A protein surface that mixes greasy side chains with charged groups and exposed backbone poses a double problem: a binder has to cover the hydrophobic parts while leaving every polar group a partner or access to water. The target here, a ricin B lectin domain-containing protein from Actinomycetes, offered such a surface of loops and strands.

Target sequence: MTIRRWAAAAAAILSVAVLTGSAQAAPTAAPVPSGPVVITNDAHTNYLVPDDTVGNAGTFLQVYYRQDHPFPRTFQFEQVNGRPGIFHWKSARTGNCADARAGEPGGSVYLAACTTNKSQWWILRSTDESPARWVLSPFLNEDVAVTGLFGDDNYAPLRELPNPNSPTTSQMWHFTRQ

The starting design was a helical minibinder of 76 residues: LTLDELAEDVAYIIAFRQKMRKKSGLGPFTEEEFRAIVRKYLAEGEKHMGISLTEEEKEEFIKVVLELFEVVIKKY

Here is the predicted structure of the unmutated complex.
Amino acid sequence: MTIRRWAAAAAAILSVAVLTGSAQAAPTAAPVPSGPVVITNDAHTNYLVPDDTVGNAGTFLQVYYRQDHPFPRTFQFEQVNGRPGIFHWKSARTGNCADARAGEPGGSVYLAACTTNKSQWWILRSTDESPARWVLSPFLNEDVAVTGLFGDDNYAPLRELPNPNSPTTSQMWHFTRQ
Amino acid sequence: LTLDELAEDVAYIIAFRQKMRKKSGLGPFTEEEFRAIVRKYLAEGEKHMGISLTEEEKEEFIKVVLELFEVVIKKY
């Protein structure tokens, strides 16, 4: 059996967290929108939405390509009290908070009733592009980011982010104000 | 979309679905089920990328997805 060259490149994704010397939380260069936004993936142009049509606590976030869907697809970011650059990420419809648990690689993001748990805290980084793209990392693990997968009805995993200054396009998101 | 990106995506998709099956008290995907899911996404990816893999290339792709899947399920 012959291993193709592209297969060897996939094996090179051994995650080395090379965030050497970064003492700064990567502050956003662009302002985080204050109102509700639709979130779409830069690589796939699919929408980040709750798995249900409501945004109830217990549902997980997924990607969905079709633009004519009835899903509640807007989110709002509220700064965590006293913590500049750290946000609650909320469904605009239900107010439930995105929760990453421990932020483990491969993990899902789900909606939960908002609490003081740091599993519901998010670090937002913007890119230098215009309009800005956004990288969403759990506070509890800055070495991963919300990643959009190819297709529809697939969860949005937390995948390794070895260099926060050079995310993959699947880890970059457009925020479109509503 | 590249074949490398698709393989990683499919590995994560299958890993998540298998974990959801486990939560429901079901067993892991069989080899036949795993291969069928990979071939489904590969066909969708071929259409999206405008390419056509040979059968040998498809088997290699399945092998790559399996290797990535085994890494992913250990982490999650």

All structures and effects on binding came from computation rather than measurement. Each mutant was made from, and compared with, the working design, meaning the best one so far.

## Mutant 1: L1N and E60T

The binder's Leu1 lay against target Phe150, while Glu60, in its third helix, had no lasting contact with the target. With L1N and E60T, the mutant was predicted to bind worse. It could not be placed reliably, but polar asparagine may be a poor substitute for leucine beside an aromatic ring.

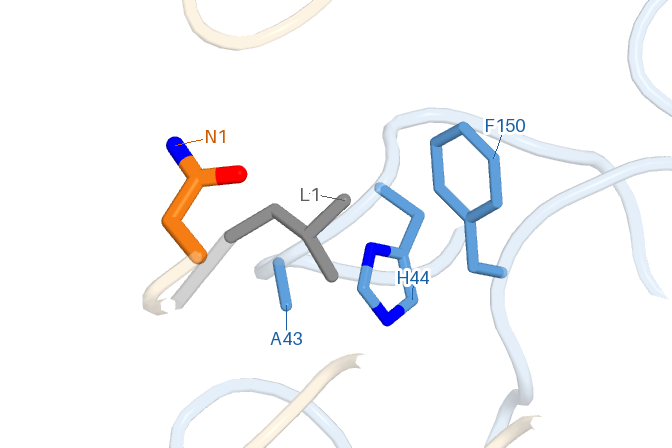
L1N is shown with target Ala43, His44 and Phe150, with the old side chain gray, the new one orange and target residues blue. The close-ups each come from a single predicted structure, whose polar contacts are dashed; the text counts only contacts that most of the models share.

## Mutant 2: L1K and E8D

L1K put a charge on the residue touching target Phe150, and E8D shortened a first-helix glutamate that formed a salt bridge with target Arg159. The pair was computed to be strongly unfavorable, and no dependable binding mode emerged. Lost hydrophobic cover, shorter reach toward the arginine, or both could have been responsible.

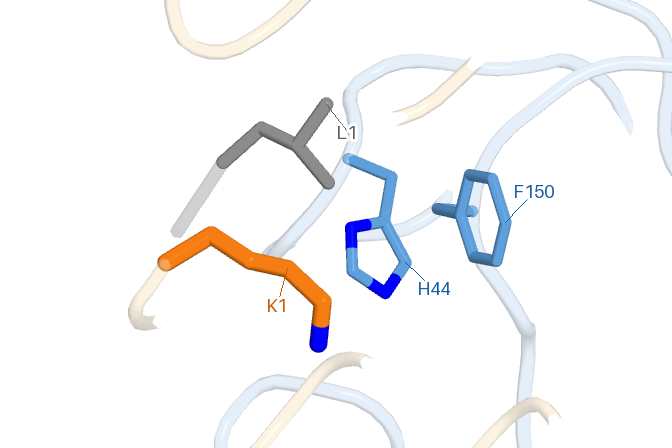
L1K is shown with target His44 and Phe150.

## Mutant 3: D4Y and I13K

In the binder's first helix, D4Y replaced an aspartate with no regular target partner, and I13K an isoleucine resting against target Asn154. Predicted binding was far worse, and the complex was uncertain. Lysine was the likelier cause, since a charge in an interface must give up some of its water.

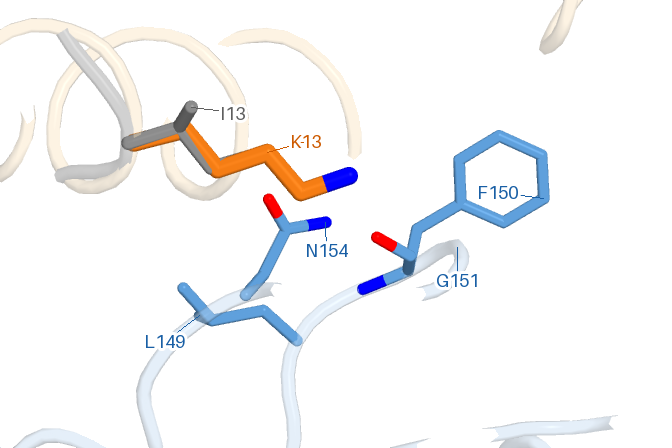
I13K is overlaid on the earlier pose, near target Leu149, Phe150 and Asn154.

## Mutant 4: D4A and L68G

D4A and L68G altered the first and third helices, at positions that did not consistently touch the target. The combination was computed to be unfavorable. No reliable pose resulted, and contacts did not explain the loss, although flexible glycine may have destabilized its helix.

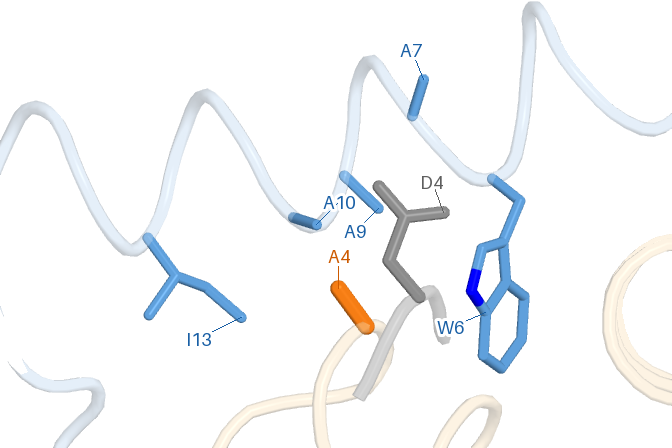
D4A is shown with target Trp6, Ala7, Ala9, Ala10 and Ile13.

## Mutant 5: Y41D and E44A

In the binder's second helix, Tyr41 hydrogen-bonded to target Asn154 and Glu44 leaned on target Phe150. Y41D with E44A was predicted to bind much worse, leaving the binder's placement unresolved. Both replacements shortened side chains, which may have left this part of the target uncovered.

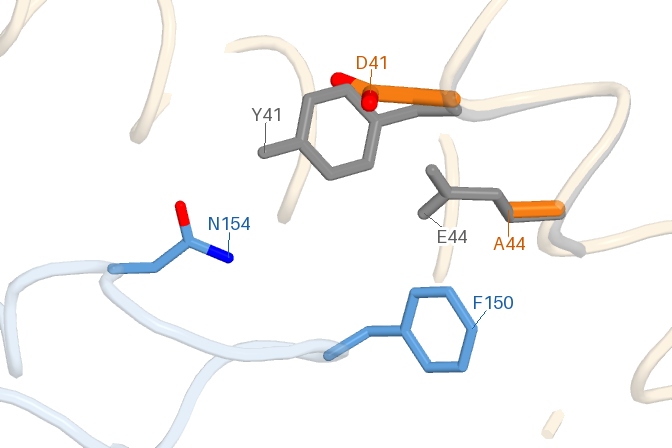
Y41D and E44A are overlaid on the earlier pose, beside target Phe150 and Asn154.

## Mutant 6: Y41I and I73P

Y41I exchanged the tyrosine bonded to target Asn154 for a branched hydrocarbon, and I73P changed a residue in the binder's C-terminal loop that had no stable target contact. This mutant was predicted to bind better and became the working design.

Ile41 only grazed target Phe150, while Pro73 settled against target Pro105. The tyrosine's hydrogen bond was gone, as was a salt bridge from binder Lys75 to target Glu160. Proline may have outweighed these losses by adding contact and stiffening the loop, but neither replacement was tested alone.

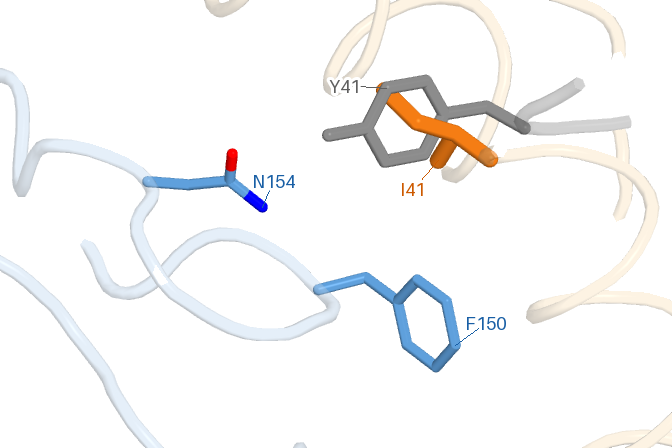
Y41I is shown with target Phe150 and Asn154.

## Mutant 7: L6M and Y76F

L6M changed a first-helix leucine touching target Phe150, and Y76F removed the hydroxyl from the terminal tyrosine, which lay against target Gly107. The result was computed to be unfavorable.

Met6 kept the leucine's partner, Phe76 met target Tyr155 and made a backbone hydrogen bond to target Arg101, and binder His48 reached target His44. These contacts did not account for the decline, a reminder that added contacts need not improve a prediction.

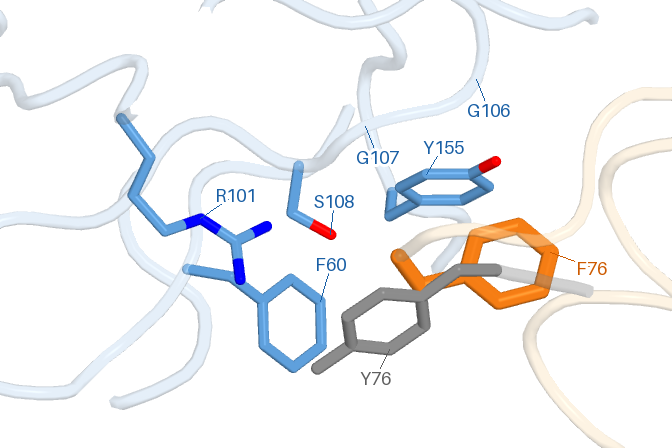
Y76F is shown with target Phe60, Arg101, Gly107, Ser108 and Tyr155.

## Mutant 8: E8K and Y76H

E8K reversed the charge paired with target Arg159, while Y76H placed a smaller, more polar ring at the contact with target Gly107. Binding was predicted to be far worse. There was no trustworthy structure, but repulsion between lysine and arginine offered a plausible reason.

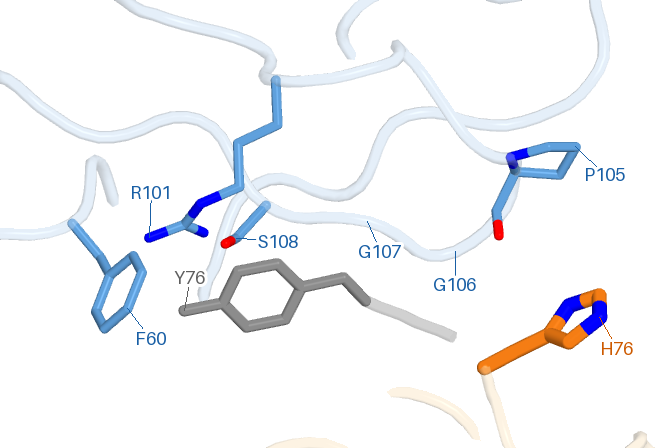
Y76H is overlaid on the earlier pose, near target Phe60, Arg101 and Pro105 through Ser108.

## Mutant 9: E44D and E67F

E44D shortened the glutamate lying on target Phe150, and E67F put an aromatic ring at a third-helix position without a steady target partner. Together they were computed to be highly unfavorable, with no well-defined complex. Aspartate kept the charge, so any harm at position 44 probably came from its shorter reach or poorer fit in a helix.

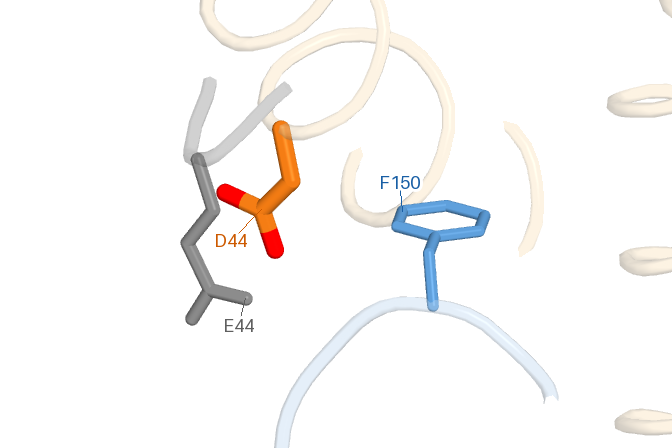
E44D is shown with target Phe150.

## Mutant 10: E44L and E67Y

The same glutamates, one against target Phe150 and one unengaged, received E44L and E67Y. This mutant was also predicted to bind far worse and lacked a reliable pose. Hydrophobicity alone seemed insufficient at position 44, though an aromatic residue at 67 could have caused both this loss and the previous one.

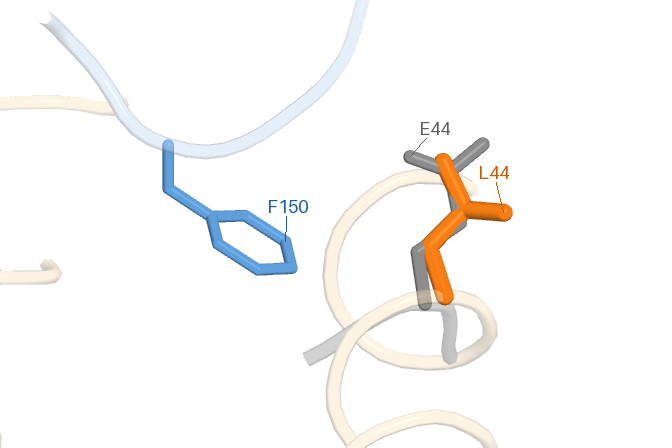
E44L is overlaid on the earlier pose, beside target Phe150.

## Mutant 11: D9Y and I13R

D9Y replaced a first-helix aspartate that touched the target's Leu149, hydrogen-bonded to its Phe150 backbone and paired with its Arg159. I13R replaced an isoleucine against target Leu149 and Asn154. The computed effect was strongly unfavorable, and the binder's position became uncertain. Tyrosine could not reproduce the salt bridge, and both larger side chains may have crowded the interface.

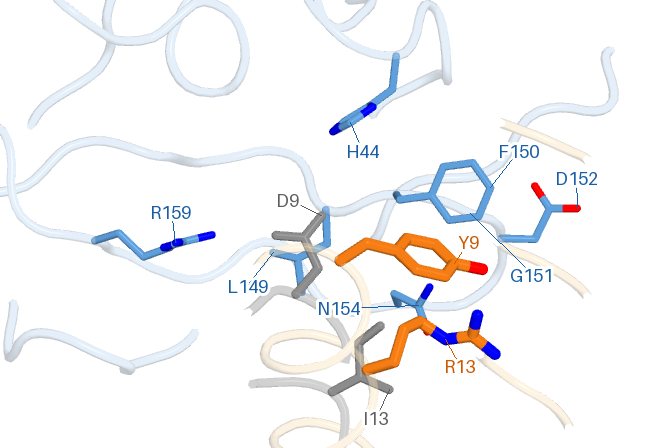
D9Y and I13R are overlaid on the earlier pose, near target His44, Leu149, Phe150, Asn154 and Arg159.

## Mutant 12: E8K and H48N

E8K changed the glutamate paired with target Arg159, and H48N a second-helix histidine resting on target Phe150. The mutant was predicted to bind much worse and gave no dependable geometry. A second large loss with Lys8 strengthened the case for charge repulsion, although asparagine may also have covered the target's ring less well.

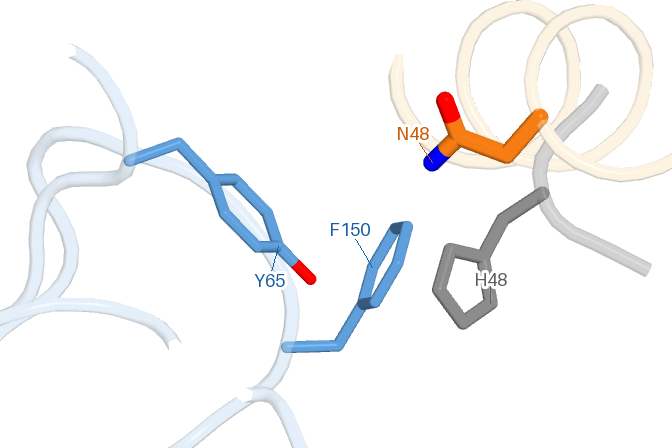
H48N is overlaid on the earlier pose, with target Tyr65 and Phe150.

## Mutant 13: Y12H and I13R

Y12H shrank a first-helix ring lying across target Pro157 and Arg159, while I13R changed the contact with target Leu149 and Asn154. The pair was computed to be very unfavorable, and its contacts could not be assigned. Every mutant with a positive residue at 13 had fared badly, suggesting a need for hydrocarbon there, though each carried another replacement.

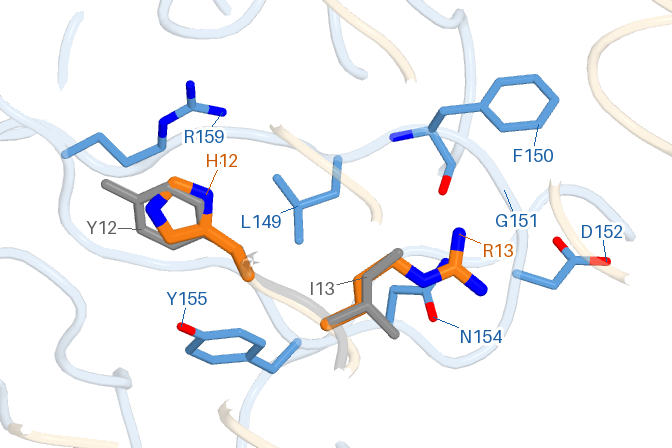
Y12H and I13R are overlaid on the earlier pose, near target Leu149, Asn154, Tyr155 and Arg159.

## Mutant 14: L1M and K75A

L1M lengthened the side chain touching target Phe150, and K75A trimmed a loop lysine that by then only brushed target Glu104. The combination was computed to be favorable, and both replacements entered the working design.

Met1 spanned target His44 and Phe150. Ala75 sat against target Glu104 and formed a main-chain hydrogen bond with the backbone of target Gly107. Binder Ile41 also closed onto Phe150, and binder Tyr76 gained a backbone hydrogen bond to target Ser108. Methionine's flexible reach, a closer approach of the loop, or both may have helped.

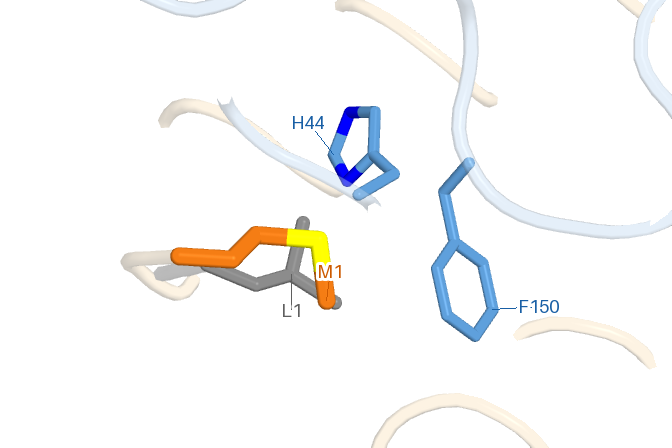
L1M is shown with target His44 and Phe150.

## Mutant 15: Y12F and P73V

Y12F took the hydroxyl from the ring contacting target Leu149, Pro157 and Arg159, and P73V replaced the proline against target Pro105. Far worse binding was predicted, with no settled pose. Valine may have loosened the loop, or the hydroxyl may have mattered in a way the contacts did not reveal.

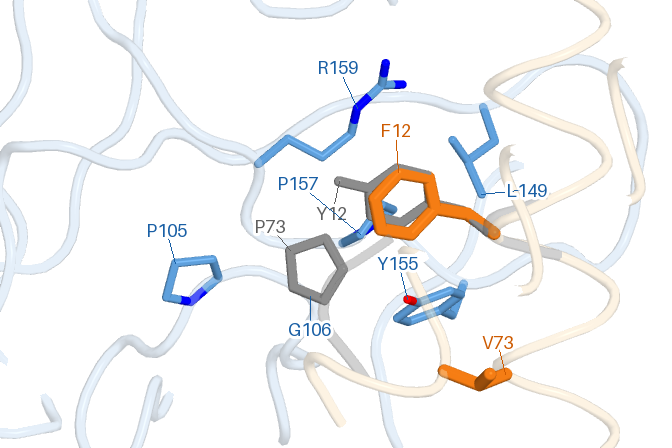
Y12F and P73V are overlaid on the earlier pose, near target Pro105, Gly106, Leu149, Pro157 and Arg159.

## Mutant 16: R17L and I41Y

R17L removed a first-helix arginine hydrogen-bonded to target Asn154, while I41Y restored tyrosine where isoleucine touched target Phe150. The mutant was predicted to bind much worse. Tyr41 regained its bond to Asn154, and Leu17 found no lasting partner. That restored bond apparently could not compensate for giving up the arginine's bond and the isoleucine's packing.

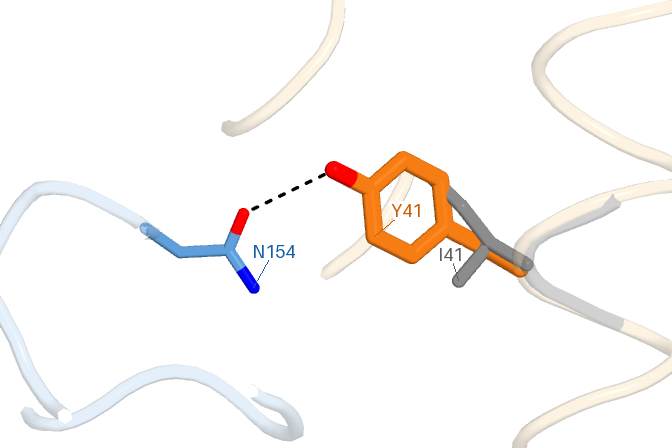
I41Y is shown with target Asn154, with the old binder overlaid on the new pose.

## Mutant 17: H48K and A75K

H48K replaced the histidine on target Phe150. A75K returned lysine to the position where alanine touched target Glu104 and bonded to target Gly107. Predicted to bind better, this mutant became the working design.

Lys48 still lay against Phe150, probably through its hydrocarbon stem. Lys75 lost the backbone bond and only skimmed target Glu104 through Gly107, while binder Asp9 and Pro73 gained contact with target Phe150 and Gly106, respectively. A small shift in seating may have helped, but the contacts gave no clear explanation.

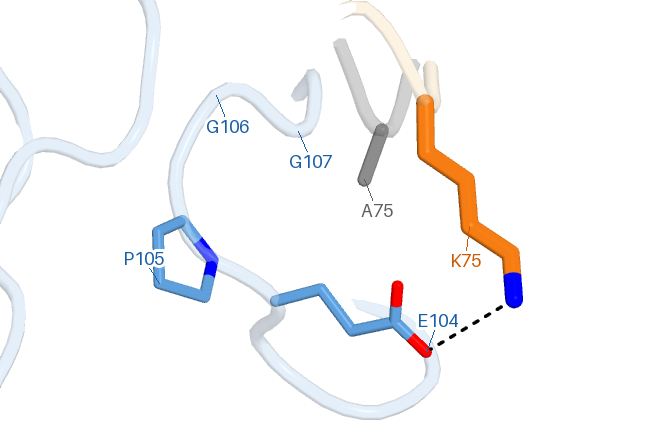
A75K is shown with target Glu104, Pro105, Gly106 and Gly107.

## Mutant 18: D9S and E44Y

D9S replaced the aspartate that now bonded to the target's His44, Phe150 backbone and Arg159, and E44Y enlarged the glutamate beside Phe150. The pair was computed to be strongly unfavorable and yielded no reliable complex. Short, neutral serine probably could not sustain the aspartate's network, and tyrosine may have added crowding.

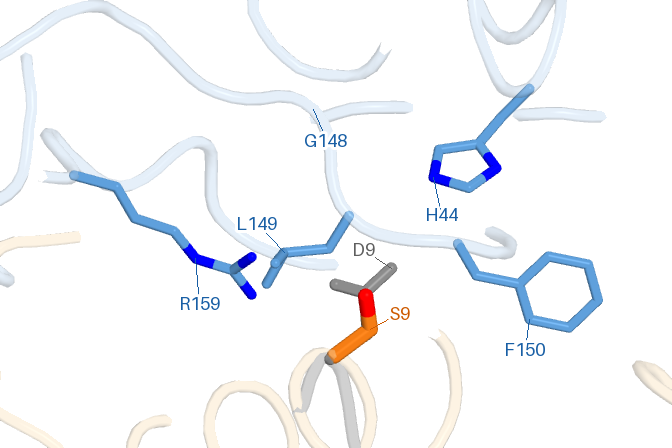
D9S is overlaid on the earlier pose, near target His44, Leu149, Phe150 and Arg159.

## The resulting design

Mutant 17 was the best overall. It differed from the start by L1M, Y41I, H48K and I73P and was predicted to bind far better, with a confidently modelled interface.

Final sequence: MTLDELAEDVAYIIAFRQKMRKKSGLGPFTEEEFRAIVRKILAEGEKKMGISLTEEEKEEFIKVVLELFEVVPKKY

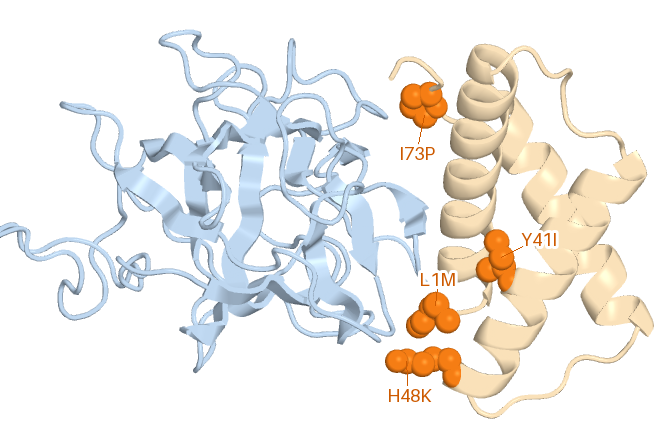
The whole final complex is shown with the target pale blue, the binder pale orange and side chains that differ from the start as orange spheres.

Because replacements came in pairs, preferences at single positions remain inferences. On the binder's first helix, the predictions favor acidic residues at 8 and 9 facing target Arg159, with Asp9 also bonding to target His44 and the Phe150 backbone. They favor keeping Tyr12 and hydrophobic Ile13 over target Leu149, and Arg17 as a hydrogen-bond donor to target Asn154. Binder Phe16, which covered target Phe60 and Tyr155, was never varied.

Around target Phe150, the predictions favor a collar of hydrocarbon from the binder's Met1, Leu6 and Ile41, joined by the long side chains of Glu44 and Lys48. In the binder's terminal loop, they favor Pro73 against target Pro105 and Gly106, and Tyr76 against target Tyr155, with its backbone bonded to target Arg101 and Ser108. They argue against positive charge at binder positions 8 or 13, a polar residue at 1, and giving up Asp9, Tyr12 or Glu44.